Client: The target is the thioredoxin domain of the uncharacterized protein C3D6.13c from Schizosaccharomyces pombe: MRISWVVAFITMVQTLVSGVPLTDNDLESEVSKGTWFIKYYLPSCGACKRLGPMWDNMVEKAKEQVEGSNFHFGEVDCSKELSSCANIRAVPTLYLYQNGEIVEEVPFGASTSEASLLDFVETHLN

The starting nanobody is: QVQLQESGGGLVQPGGSLRLSCAASGFTFRKSYMYWVRQAPEKGLEWVSTISARGRTTYYKDSVKGRFTVSRDNAKNTLYLQMNSLKPEDAAQYYCATRWFPGIDSRYRGQGTQVTVSS

Co-folded model of the target and the binder:
Amino acid sequence: MRISWVVAFITMVQTLVSGVPLTDNDLESEVSKGTWFIKYYLPSCGACKRLGPMWDNMVEKAKEQVEGSNFHFGEVDCSKELSSCANIRAVPTLYLYQNGEIVEEVPFGASTSEASLLDFVETHLN
Amino acid sequence: QVQLQESGGGLVQPGGSLRLSCAASGFTFRKSYMYWVRQAPEKGLEWVSTISARGRTTYYKDSVKGRFTVSRDNAKNTLYLQMNSLKPEDAAQYYCATRWFPGIDSRYRGQGTQVTVSS
Repeated sequence: MRISWVVAFITMVQTLVSGVPLTDNDLESEVSKGTWFIKYYLPSCGACKRLGPMWDNMVEKAKEQVEGSNFHFGEVDCSKELSSCANIRAVPTLYLYQNGEIVEEVPFGASTSEASLLDFVETHLN
Repeated sequence: QVQLQESGGGLVQPGGSLRLSCAASGFTFRKSYMYWVRQAPEKGLEWVSTISARGRTTYYKDSVKGRFTVSRDNAKNTLYLQMNSLKPEDAAQYYCATRWFPGIDSRYRGQGTQVTVSS
């Protein structure tokens, strides 16, 4: 007679790390502290939908590289955060901030990949 | 102390080719993303191309894609732009730059080299 045992497995659901959602109320104060790599987007934008998975994977993989460097990732939903996006002329737009100032527009185009985004982060950590 | 010197501009006929060079010093060139930007008299400064520090990834403005090729030689601290199939709308002062963002000023670019396309 065969005895079947039910073994309960606890499956840990690992949430992908994404950038900090920034708002009209906190964008200015947060970007004044350290270095911020920020994605400006619209949820309905086709190019933004293509970027989303690459960005999320880049953020997840970059966490070890940025540890201890005061380097942060942010996201701004331009359908909601109107004043934060007043000067954004196209989406997606990727900016690097240092101490509250835009210091570089991060390239985005057909060559953009998770790897190219990680390369930008690695190049600009210091 | 960033120093950038562009060269290789000139007068060409439509459909012609030019190769621009940018000699760089005063910073660690091999660790820097590099940019080509241009300015026509009736327009503001316009992004043209970007190349990653090791040259593995290149980016182009849509209107130049397939005609222009950015490259770099990190051993010579030199950035290049090969321009083929030139059009009258490509006529501009061309600058290499260490950064690109809206509102960039002359701290981040050289003096430029003029490209003129006769119609």

Consultant: Every structure and every effect on binding discussed here is computed rather than measured.

Client: Numbering each chain sequentially, what does S32K/F101P do to the binder?

Consultant: It is predicted to boost binding and becomes the running best. In CDR1, S32 has no steady contact, whereas K32 forms a salt bridge with target E104. In CDR3, P101 gives up the phenylalanine's contacts with target I102, V103 and E104. The pose shifts: the backbones of binder K31 and Y33 gain hydrogen bonds to target H124 and E104, respectively, while Y33 loses those to target D119 and F120. The new charge pair plausibly helps, but neither substitution can be credited alone.

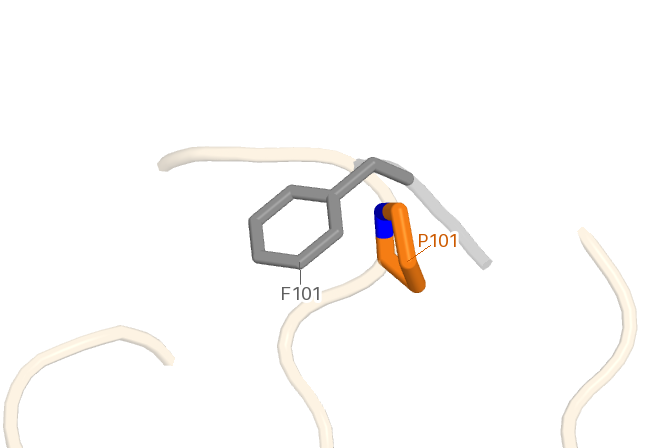
F101P, with the old binder laid onto the new pose; close-ups show old side chains gray, new ones orange and any target residues blue. Throughout, dashed lines are the polar contacts of just the one model drawn; a bond that most other predictions lack is treated as absent in the text.

Client: What about K31R/R56G, in CDR1 and CDR2?

Consultant: Predicted affinity is much lower. K31 rests against target H124 and bonds to it through its own backbone; R31 bonds to the backbone of target N126 instead. Glycine, having no side chain, also loses R56's salt bridge with target D119. Either loss could matter.

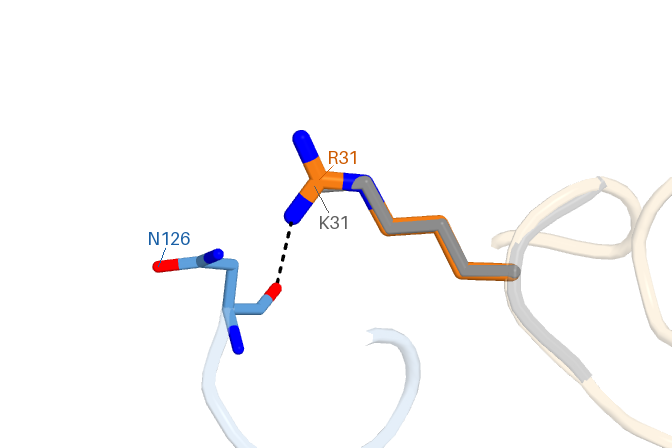
K31R near target N126, with the old binder laid onto the new pose.

Client: How does K32H fare?

Consultant: It comes out behind in the prediction. Histidine still touches target E104, but a hydrogen bond replaces the salt bridge. Since histidine is mostly uncharged at neutral pH, this suggests that the glutamate prefers a positive partner.

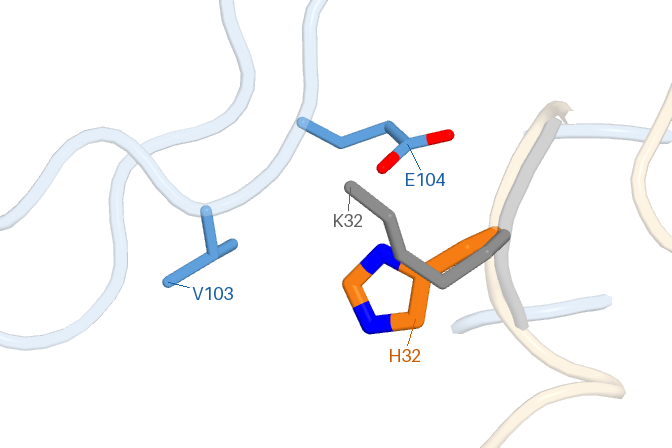
K32H beside target V103 and E104.

Client: And K31Y, next door?

Consultant: That is predicted to diminish binding sharply. Tyrosine stays against target H124, but the hydrogen bond from the binder's backbone disappears. Perhaps the bulky ring displaces the loop, which is one way a side chain can affect a backbone bond.

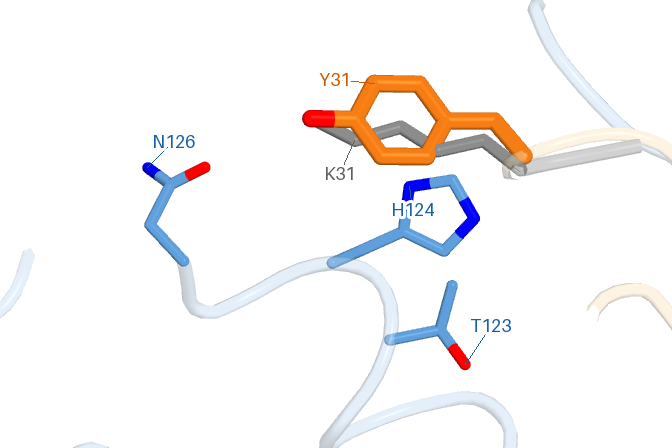
K31Y with target T123, H124 and N126.

Client: What happens with R54K/W100L?

Consultant: Predicted affinity is essentially unchanged, so the running best stays. In CDR2, lysine keeps arginine's salt bridges with target D119 and E122 and still touches T123, but loses the hydrogen bonds to T123 and the D119 backbone. In CDR3, neither W100 nor L100 engages the target steadily. Contacts appear elsewhere, including a salt bridge from binder R99 to target E105. Retaining the charge may be enough, or gains may offset losses.

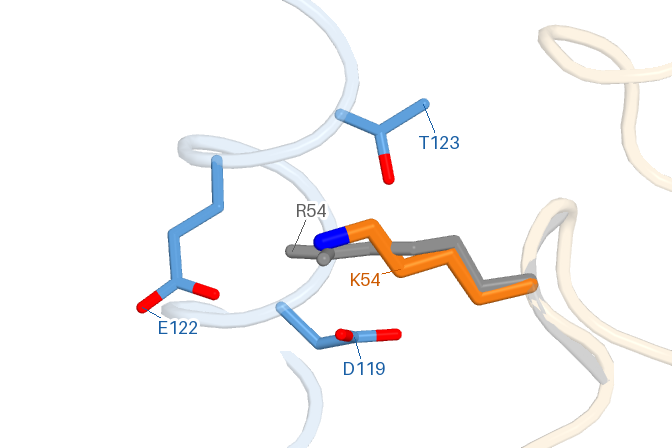
R54K with target D119, E122 and T123.

Client: What does R99F/W100N do in CDR3?

Consultant: This variant comes out ahead in the prediction, and both substitutions join the running best. Where R99 has no lasting contact, F99 lies along the target strand at I102, V103, E104 and E105. Binder position 100 remains unengaged, and binder K32 gains a hydrogen bond to the backbone of target V103. A ring can cover both hydrophobic residues and the carbon stems of glutamates, a plausible explanation, although W100N may contribute.

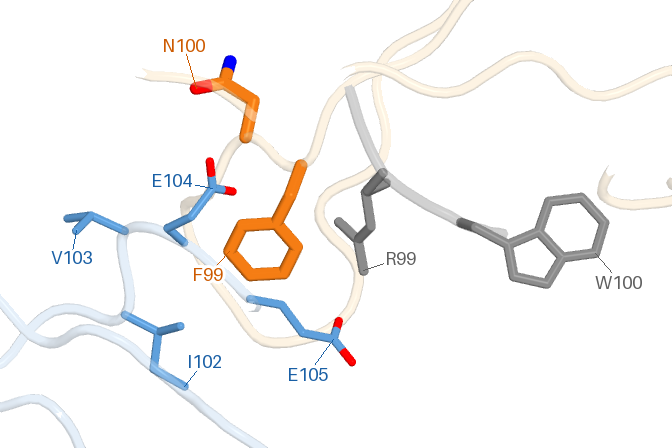
R99F/W100N with target I102, V103, E104 and E105.

Client: How about K32Y/P101M?

Consultant: It is far inferior by the score. In the running best, K32 pairs with target E104 and bonds to the backbone of V103, while P101 touches target I102. The variant cannot be placed reliably on the target, so its contacts are unknown. Losing the positive charge would fit the K32H result, but replacing a rigid proline could also hurt.

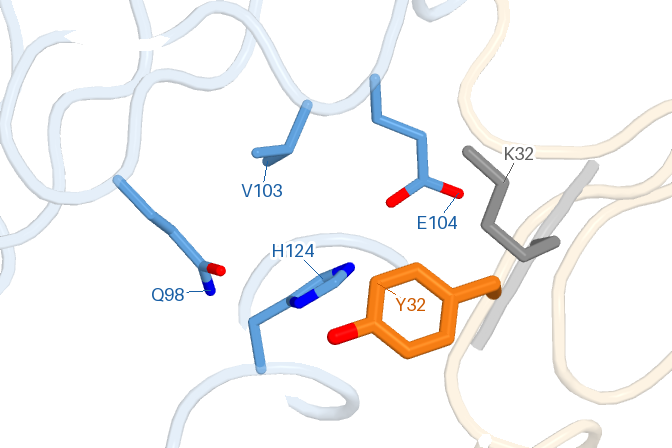
K32Y with target Q98, V103, E104 and H124.

Client: What follows from Y33R, in CDR1?

Consultant: Predicted affinity is far lower. Y33 nestles against target E104, V106, P107 and F120, with its backbone bonded to E104. No trustworthy arrangement emerges for the variant, but a flexible, charged arginine is probably a poor replacement for a ring on this largely hydrophobic patch.

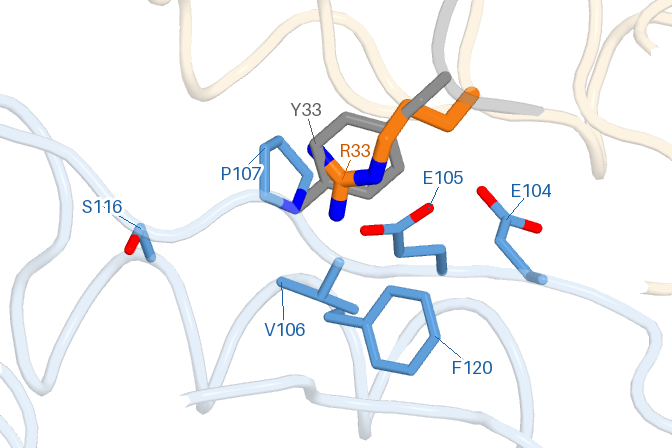
Y33R among target E104, V106, P107 and F120.

Client: And S52Y/F99N?

Consultant: The pair comes out far behind in the prediction, with no dependable binding geometry. S52, in CDR2, only grazes target D119, and tyrosine might crowd that spot. Small, polar asparagine removes the ring that covers target I102 through E105. The two effects cannot be separated.

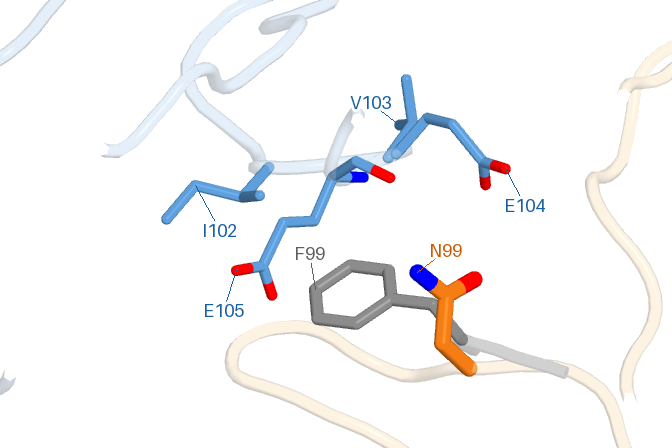
F99N with target I102, V103, E104 and E105.

Client: Where does Y33E/I104L land?

Consultant: It is predicted to diminish binding greatly. The complex is too uncertain to read new contacts from. Glutamate replaces the ring against target V106, P107 and F120 and brings negative charge near target E104, both plausibly unfavorable. Binder I104, in CDR3, has no steady contact in the running best, but that does not establish that leucine is harmless.

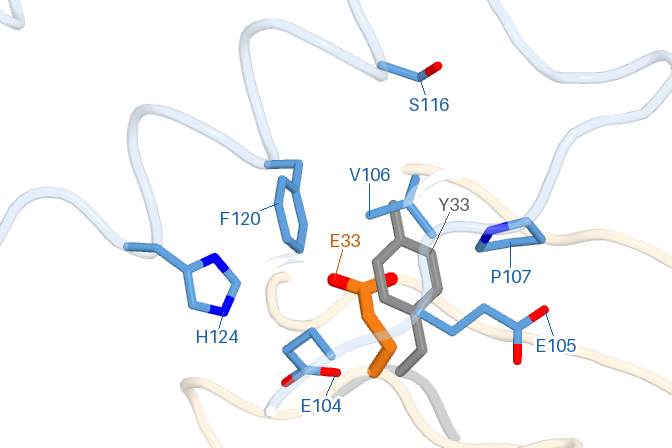
Y33E among target E104, V106, P107 and F120.

Client: What about G103N, in CDR3?

Consultant: Predicted affinity is higher, making this the running best. Neither glycine nor asparagine holds a contact with the target. Elsewhere, binder D105 and R107 gain salt bridges with target R89 and E105, respectively, while binder K31 loses a hydrogen bond to the backbone of target N126. The effect seems indirect: replacing flexible glycine may favor a loop shape that lines up those charges.

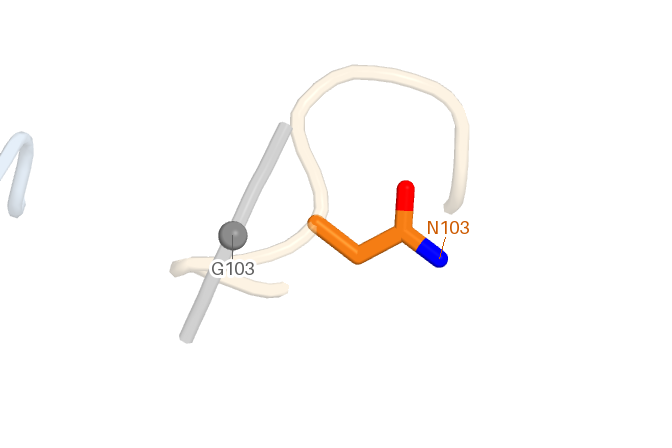
G103N, with no target residue near enough to be drawn.

Client: What does I104L do by itself?

Consultant: It comes out far behind in the prediction. Binder I104 now leans on target Y95, a contact leucine does not keep. The salt bridge from binder D105 to target R89 also goes, as does packing of binder K31 and F99 against target H124 and E105. New contacts, such as binder T50 with target P107, apparently fail to compensate. Isoleucine branches closer to the backbone than leucine, so shape seems to matter beyond hydrophobicity.

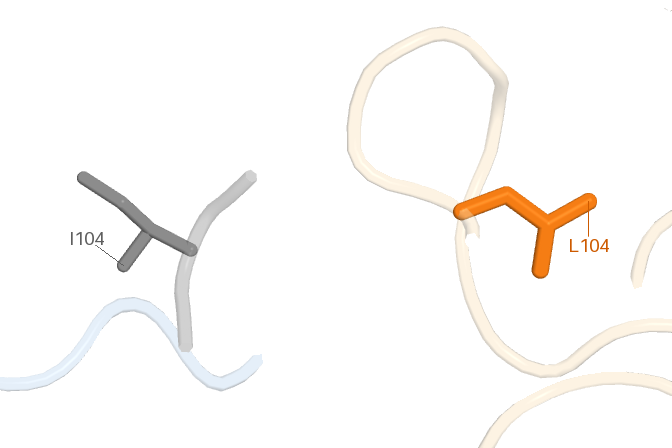
I104L, with the old binder laid onto the new pose and no target residue close enough to show.

Client: And F99R, restoring the starting residue?

Consultant: That variant is inferior by the score. Arginine forms a salt bridge with target E105 but gives up the ring's packing along I102 through E105. Binder R107 loses its own bridge to that glutamate, so one charge pair merely replaces another. Although binder P101 and P102 gain contacts, this single substitution supports the inference that the ring itself is useful.

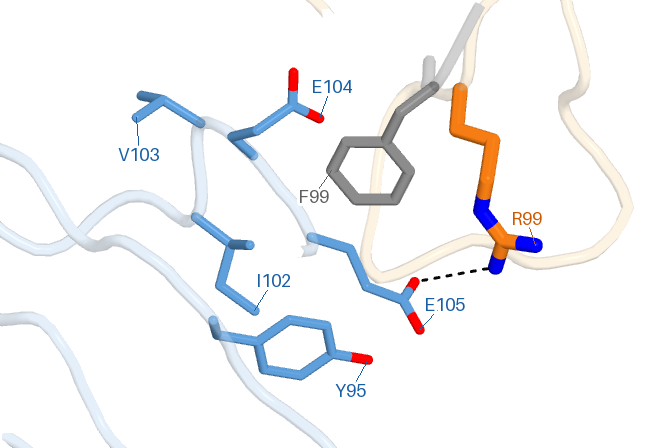
F99R with target Y95 and I102 through E105.

Client: How does Y59H/I104Y compare?

Consultant: Its predicted affinity is much lower. Y59, in CDR2, touches target P107, G109 and S111 and hydrogen bonds to T112; the smaller histidine keeps only S111. At binder position 104, tyrosine meets target I102 instead of Y95. Poorer coverage of the target loop and the lost Y95 contact are both possible causes.

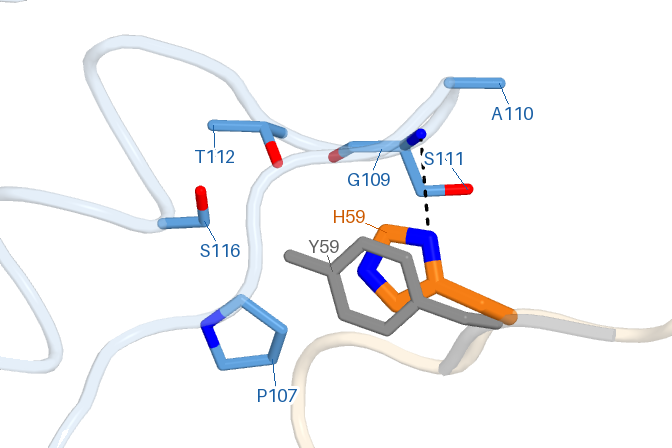
Y59H with target P107, G109, S111 and T112.

Client: What is the result of Y33H/R107N?

Consultant: It is predicted to diminish binding. Histidine preserves the tyrosine's backbone bond to target E104 and its contacts with V106, P107 and F120, and adds a hydrogen bond to E104. In CDR3, N107 loses the salt bridge with target E105, and F99 slips away from target V103. Those losses may explain the drop, though a cost from the more polar ring cannot be excluded.

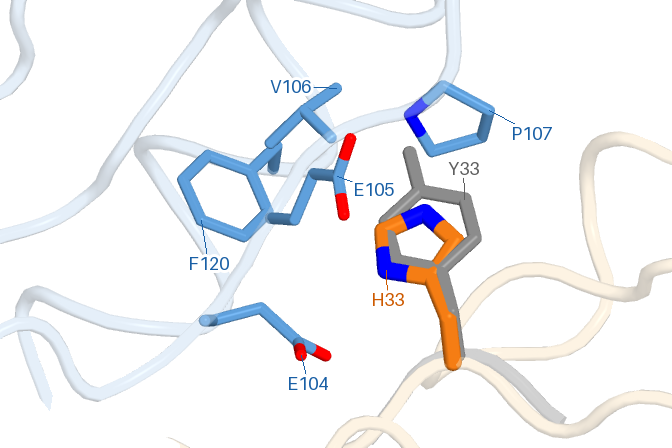
Y33H with target E104, E105, V106, P107 and F120.

Client: Which design is best overall?

Consultant: The one carrying S32K/R99F/W100N/F101P/G103N. It has a confidently modelled interface and comes out far ahead of the start in the prediction: QVQLQESGGGLVQPGGSLRLSCAASGFTFRKKYMYWVRQAPEKGLEWVSTISARGRTTYYKDSVKGRFTVSRDNAKNTLYLQMNSLKPEDAAQYYCATFNPPNIDSRYRGQGTQVTVSS

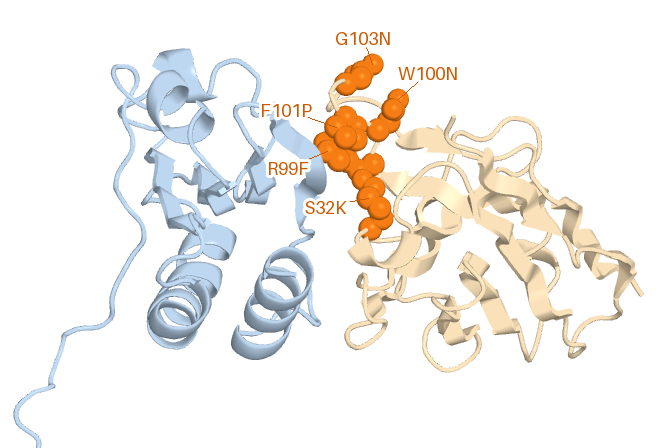
The whole final complex, with the target pale blue, the binder pale orange and side chains that differ from the start as orange spheres.

Client: What does this target want from a binder?

Consultant: The predictions favor aromatic packing combined with matched charges. The binder's rings are Y33 against target V106, P107 and F120, Y59 along the target loop from P107 to T112, and F99 over the target strand from I102 to E105. Isoleucine at binder position 104 suits target Y95.

The acidic surface favors positive partners: binder K32 for target E104, R107 for target E105, R56 for target D119, and R54, or possibly lysine, for target D119 and E122. Binder D105 complements target R89. Lysine is preferred at binder position 31, whose backbone bonds to target H124, and asparagine at 103, perhaps for loop shape.

The predictions argue against arginine at binder position 33 or 99, tyrosine at 31, histidine at 32 and even the seemingly conservative leucine at 104. Removing the charge at 56 or 107, shrinking Y59 or putting an acid at 33 also looks unfavorable, though that evidence comes only from paired substitutions.